Fitting a nanobody to a mixed surface on GlnQ

How does a protein grip a surface where greasy side chains sit among charged and polar ones? Covering hydrocarbon is generally favorable, but a polar group stripped of its water needs a new partner. That is the problem posed by a patch of helix and loop on our target, the glutamine transport ATP-binding protein GlnQ from Gammaproteobacteria.

Here is the target sequence: MVFQQFHLIPFLTALENVMLAQHYHSVVDEVAARKVLDQVGLGHRFDHLPSQLSGGEQQRVCIARALVNEPR

Our binder is a nanobody, which starts as: QVQLQESGGGLVQPGGSLTLSCAASGYTSSIAIIGWFRQAPGKENEGVAAIFSFTGRTTYADSVKGRFTISRDNAKDTVYLRMNSLKPEDTAIYYCASIDIDNVRSGEYQYWGQGTQVTVSS

This is the structural model for those sequences.
Amino acid sequence: MVFQQFHLIPFLTALENVMLAQHYHSVVDEVAARKVLDQVGLGHRFDHLPSQLSGGEQQRVCIARALVNEPR
Amino acid sequence: QVQLQESGGGLVQPGGSLTLSCAASGYTSSIAIIGWFRQAPGKENEGVAAIFSFTGRTTYADSVKGRFTISRDNAKDTVYLRMNSLKPEDTAIYYCASIDIDNVRSGEYQYWGQGTQVTVSS
């Protein structure tokens, strides 16, 4: 259950996982993706793969992925 | 519906250089990753290098680090593999391949070029 909650693509970095979600909804915007990752406390983890993140950090990438496509 | 076409292969002496090109056509905006693979006689296909469309991030097999460079043009429709300091063990058929965004979860390359021969021999 916990592993399925995250659904991060293991060969993509945290930043790339967020930018992929942007692609499906609008336009890819690296600045916005970095901003939402920073908002969830991962401003120093942009280039980390999921295997380099704790379970809590992986959960925050998923939160950032959801936030990046929300208005305002 | 992506088509890939390699070019630039040939015969080169040890220590020489070659640059391979991979021209992509069709729905190229859907490409997430383009990679180079090679297959030497009697050996399994192995990954050589890859470039990620969103970030331009590159990865390399240990056997080619420092000698090979993957890059792309500004339009992202052509990917290059610059091969320096070539060795006889680099002799292989080189293939470019791509993963569409919709298939990144699988990690499986779905579109393949026809291959270009690189031969390193005296």

Every statement about binding here traces back to a predicted score for the interface, and the structures too are computed rather than measured. Residues are numbered sequentially along each chain, without an antibody numbering scheme. A script picks changes in the three binding loops, CDR1 to CDR3, and each mutant is compared with the baseline, the best design so far.

We begin in CDR2 with glycine in place of Thr55, and predicted affinity is lower. Glycine removes the side chain and loosens the backbone, but neither the start nor this mutant can be placed reliably on the target, so contacts offer no explanation. Threonine stays.

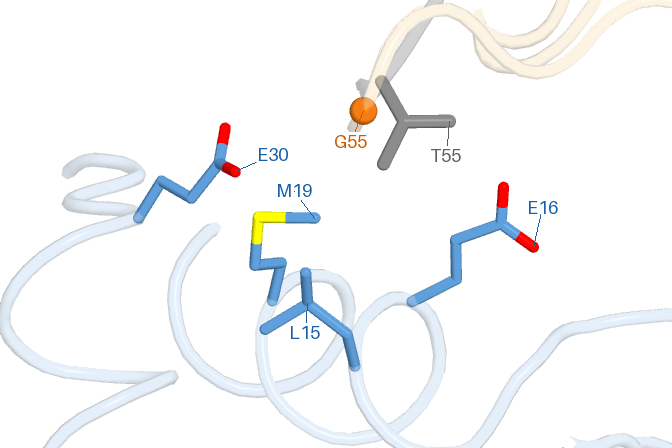
Glycine in place of Thr55, with the old side chain gray, the new residue orange, and target Leu15, Glu16, Met19 and Glu30 blue. Each close-up shows one of several predicted models, with close polar atoms joined by dashes; some don't hold up in repeat predictions, and the text doesn't count them.

Lysine in place of Arg57, in the same loop, is inferior by the score. The positive charge survives, while arginine's broad hydrogen-bonding group goes. With the docking still uncertain, we cannot say whether that matters, and we keep arginine.

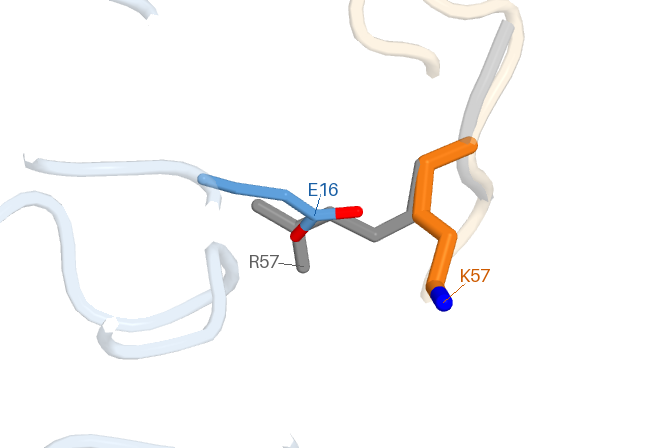
Lysine in place of Arg57 near target Glu16, with the old binder overlaid on the new pose.

Serine in place of Phe54, also in CDR2, is predicted to diminish binding. Trading an aromatic ring for a small polar group may cost hydrophobic surface, though again there is no trustworthy geometry to check. The starting design remains the baseline.

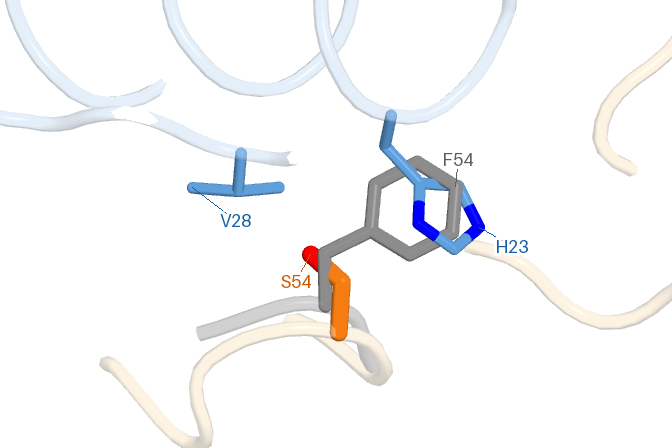
Serine in place of Phe54 near target His23 and Val28, with the old binder overlaid on the new pose.

In CDR1, leucine in place of Ala32 is predicted to boost binding. The nanobody now settles into a credible position, with its new leucine against the target's Leu12. Plausibly the longer side chain reaches a greasy spot that alanine's methyl cannot. This mutant becomes the baseline.

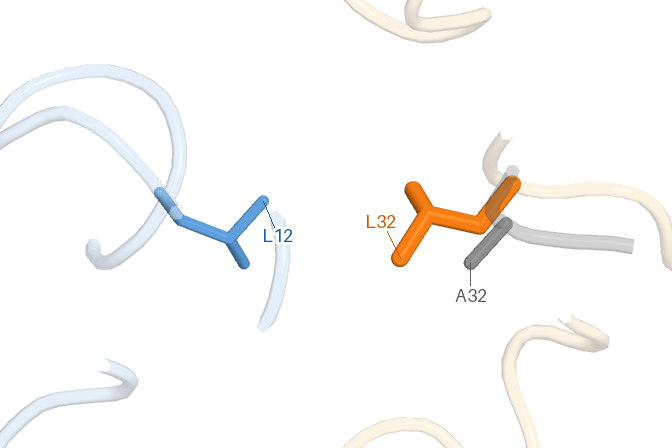
Leucine in place of Ala32, beside target Leu12.

With glycine in place of Phe54, predicted affinity is lower. The baseline's ring lies against target Met19, Leu20, His23 and Val28, whereas glycine only grazes Met19 and Glu30. The binder's Leu32 picks up target His23, evidently without making good the loss. Serine and glycine both suggest that this position needs bulk, and phenylalanine stays.

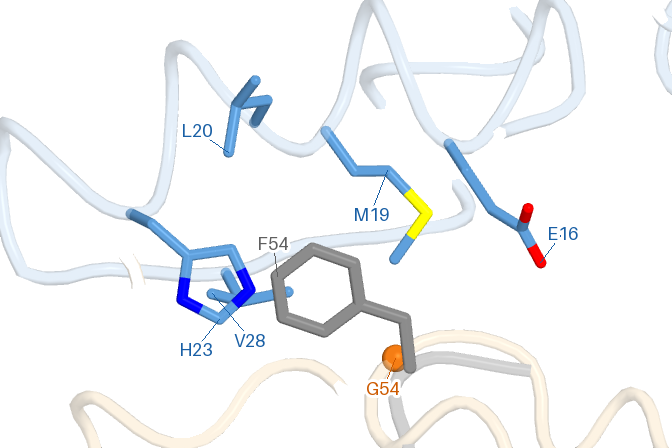
Glycine in place of Phe54, with target Met19, Leu20, His23 and Val28.

Over in CDR3, asparagine in place of Ser106 leaves predicted affinity about the same. Neither residue keeps a lasting contact with the target, which probably explains the indifference. The binder's Ile101 loses its packing against target Tyr24 at no evident cost. The baseline is unchanged.

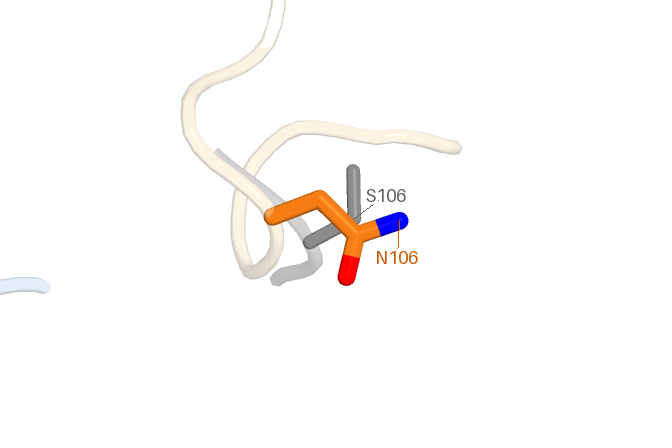
Asparagine in place of Ser106, with no target residue near enough to draw.

Threonine in place of Ile101, in CDR3, is superior by the score. Isoleucine rests against target His23 and Tyr24 and makes a backbone hydrogen bond to the latter. Threonine preserves that bond, nestles against Leu20 and His23, and adds a hydrogen bond to His23. It seems to suit this mixed spot by offering both a methyl and a hydroxyl, and we carry it forward.

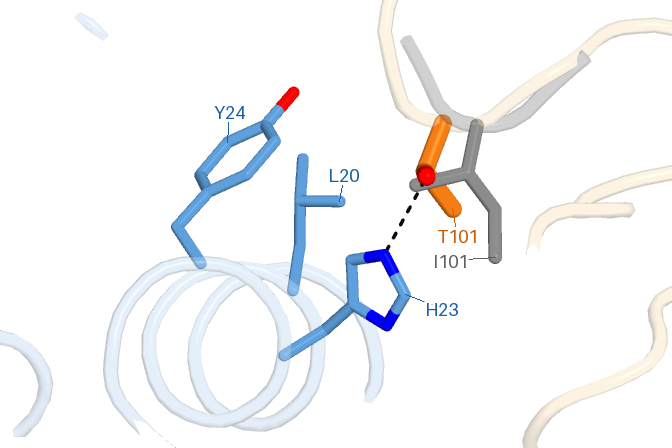
Threonine in place of Ile101, with target Leu20, His23 and Tyr24.

Further along CDR3, leucine in place of Val104 lowers predicted affinity. Valine touches target Ile9 and Phe11; leucine keeps Phe11 but exchanges Ile9 for Leu20, while the binder's Thr101 gains packing against target Tyr24. Valine and leucine are both greasy, so the difference is probably one of shape. We retain valine.

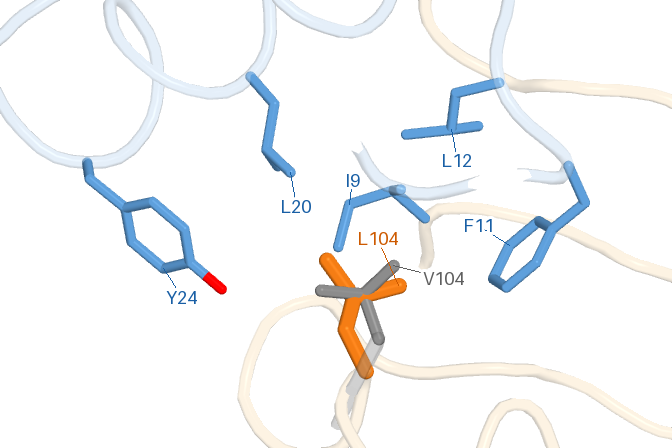
Leucine in place of Val104, with target residues including Ile9, Phe11 and Leu20.

Back in CDR2, tyrosine in place of Phe52 gives higher predicted affinity. Phenylalanine contacts target Leu12 and Glu16, and tyrosine only Leu12, with no new hydrogen bond to the target. The contacts do not explain the gain, but Tyr52 joins the baseline.

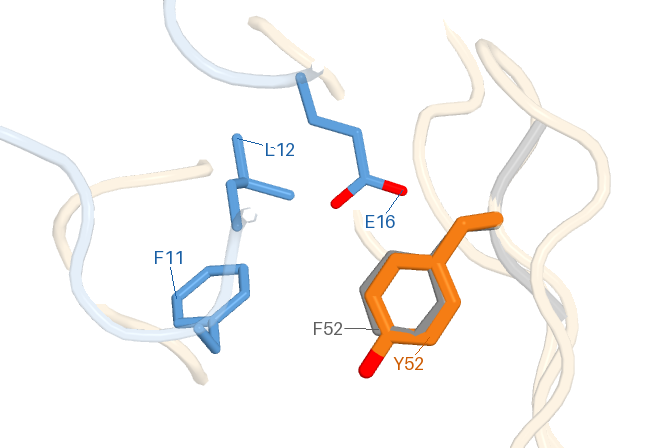
Tyrosine in place of Phe52, with target Phe11, Leu12 and Glu16.

Isoleucine in place of Tyr52, together with glutamate in place of Val104, is far inferior by the score. The baseline covers target Leu12 with that tyrosine and Ile9 and Phe11 with that valine, while the mutant has no dependable placement. A charge facing hydrocarbon could be costly, as could losing the ring, and we cannot separate the two. Neither change is kept.

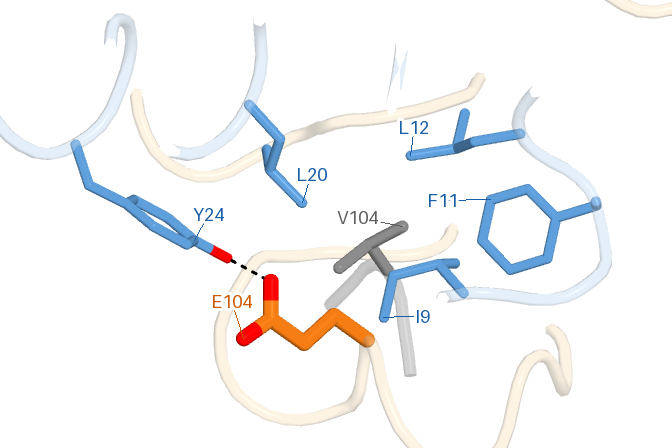
Glutamate in place of Val104, with target residues including Ile9, Phe11 and Leu12.

Tyrosine in place of Leu32 is predicted to diminish binding sharply. Leucine's fit against target Leu12 gives way to a complex that cannot be modelled with confidence. Perhaps alanine is too short here, and tyrosine too bulky or too polar at its tip. Leucine stays.

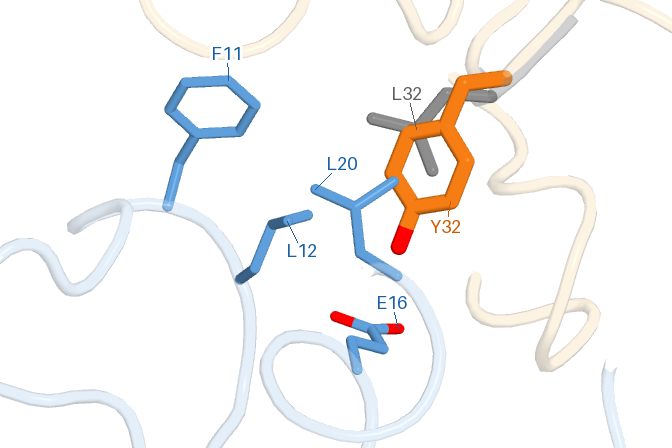
Tyrosine in place of Leu32, with target Phe11, Leu12, Glu16 and Leu20.

Histidine in place of Asn103, in CDR3, is roughly level with the baseline by the score. Neither side chain engages the target consistently, so there is presumably little to win or lose. We stay with asparagine.

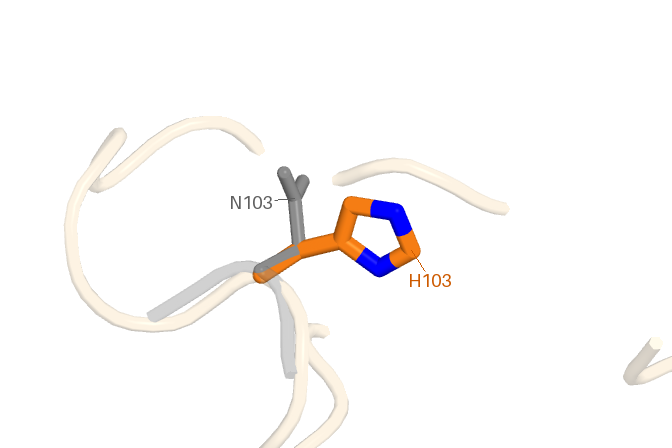
Histidine in place of Asn103, with no target residue within drawing range.

With glutamine in place of Leu32 and asparagine in place of Thr101, predicted affinity is far lower. The baseline residues meet target Leu12, Leu20, His23 and Tyr24, but the mutant finds no convincing arrangement. Glutamine makes a greasy contact polar, and asparagine lacks threonine's methyl and hydroxyl. Either or both could be responsible, and both are dropped.

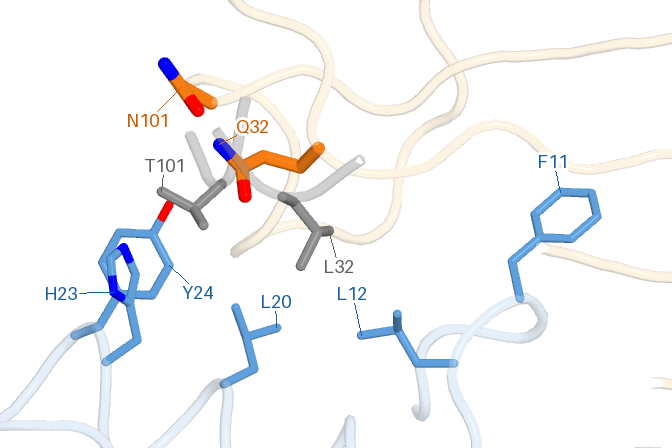
Glutamine in place of Leu32 and asparagine in place of Thr101, with target Phe11, Leu12, Leu20, His23 and Tyr24.

Valine in place of Thr55, paired with asparagine in place of Arg105 in CDR3, is predicted to diminish binding greatly. Threonine lies against target Glu16 and hydrogen-bonds to it, while arginine merely brushes target Gln4, His7 and Ile9. The mutant's docking is unresolved. Valine has threonine's shape without its hydroxyl, which makes that bond a suspect, but a positive charge disappears too. The baseline stands.

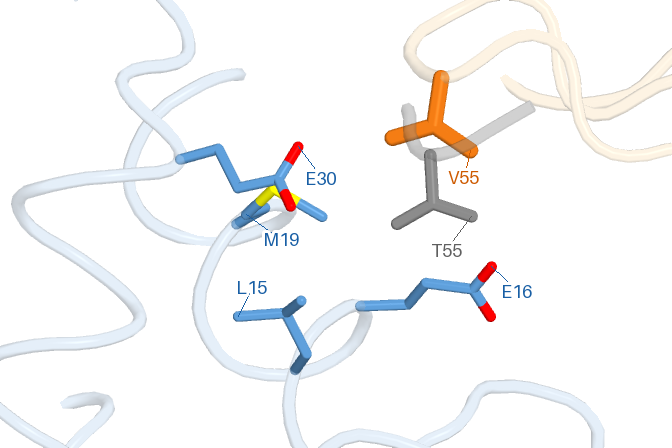
Valine in place of Thr55, with target Leu15, Glu16, Met19 and Glu30.

Tyrosine in place of Thr55 is inferior by the score. The ring spreads across target Leu15, Glu16 and Phe46, and the hydrogen bond moves from Glu16 to Thr13. Elsewhere the binder's Phe54 gains target Glu16, but its Leu32 loses target Leu12 and its Thr101 loses target Leu20. The larger residue may shift the whole nanobody. Like glycine, it fails to match the small hydrogen-bond donor, so threonine remains.

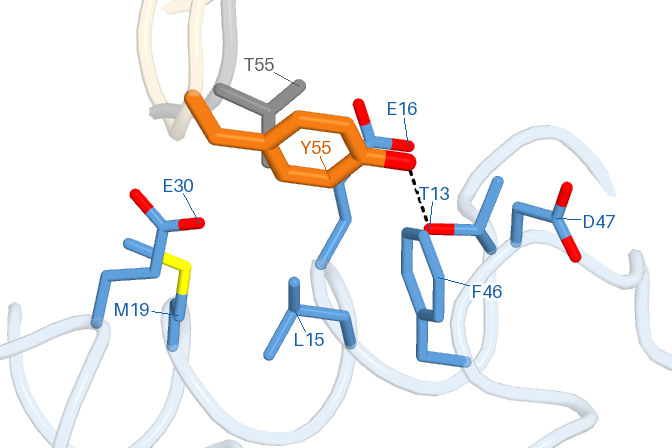
Tyrosine in place of Thr55, with target residues including Thr13, Leu15, Glu16 and Phe46.

Valine in place of Ile33 in CDR1, with lysine in place of Ile99 in CDR3, is predicted to boost binding. Position 33 touches target Phe11 before and after. Ile99 has no stable contact, whereas lysine reaches Phe11, perhaps laying its long chain along the ring. The binder's Leu32 also gains that phenylalanine, and Thr101 adds packing against target Tyr24. Fuller enclosure of Phe11 is a reasonable explanation, though neither change can take the credit alone. Both are kept.

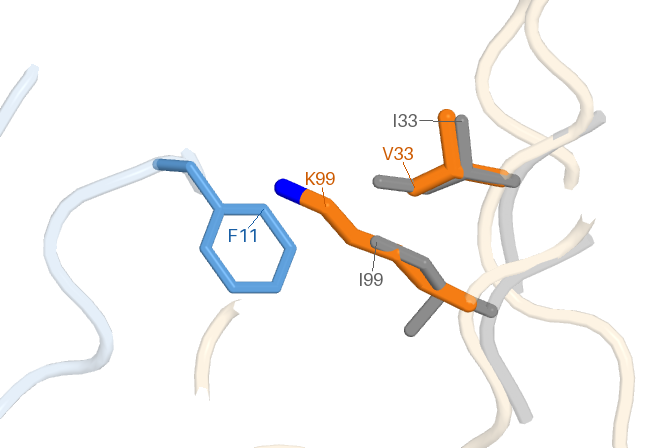
Valine in place of Ile33 and lysine in place of Ile99, with target Phe11.

That mutant is the best design overall: QVQLQESGGGLVQPGGSLTLSCAASGYTSSILVIGWFRQAPGKENEGVAAIYSFTGRTTYADSVKGRFTISRDNAKDTVYLRMNSLKPEDTAIYYCASKDTDNVRSGEYQYWGQGTQVTVSS

It differs from the start by Leu32, Val33, Tyr52, Lys99 and Thr101. Its predicted affinity is far higher, although the modelled interface is only moderately confident and real binding is untested.

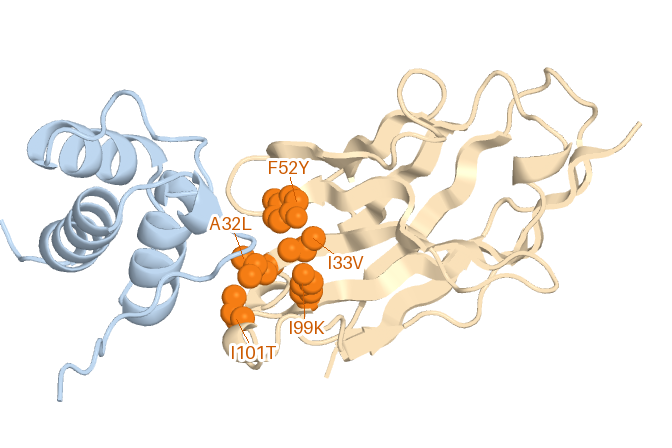
The whole final complex, with the target pale blue, the binder pale orange, and side chains that differ from the start as orange spheres.

So what does this target want? Around its Ile9, Phe11 and Leu12, the predictions favor well-fitted nonpolar surface from the binder: leucine at 32, valine at 104, tyrosine at 52, and the pairing of Val33 with Lys99. Along the target's helix, they favor a large ring at binder position 54, covering Met19, Leu20 and His23, and a compact threonine at 101 that both packs and hydrogen-bonds. The target's Glu16 is met by a hydrogen bond from the binder's Thr55 and a salt bridge from its Arg57, which also bonds to the backbone of target Phe11.

Binder positions 103 and 106 appear indifferent to the changes tried. The predictions argue against shrinking Phe54, replacing Thr55 or Arg57, putting tyrosine at 32, or lengthening Val104. More tentatively, since the evidence comes from paired changes, they also argue against bringing an amide or a carboxylate to the greasy contacts at binder positions 32 and 104.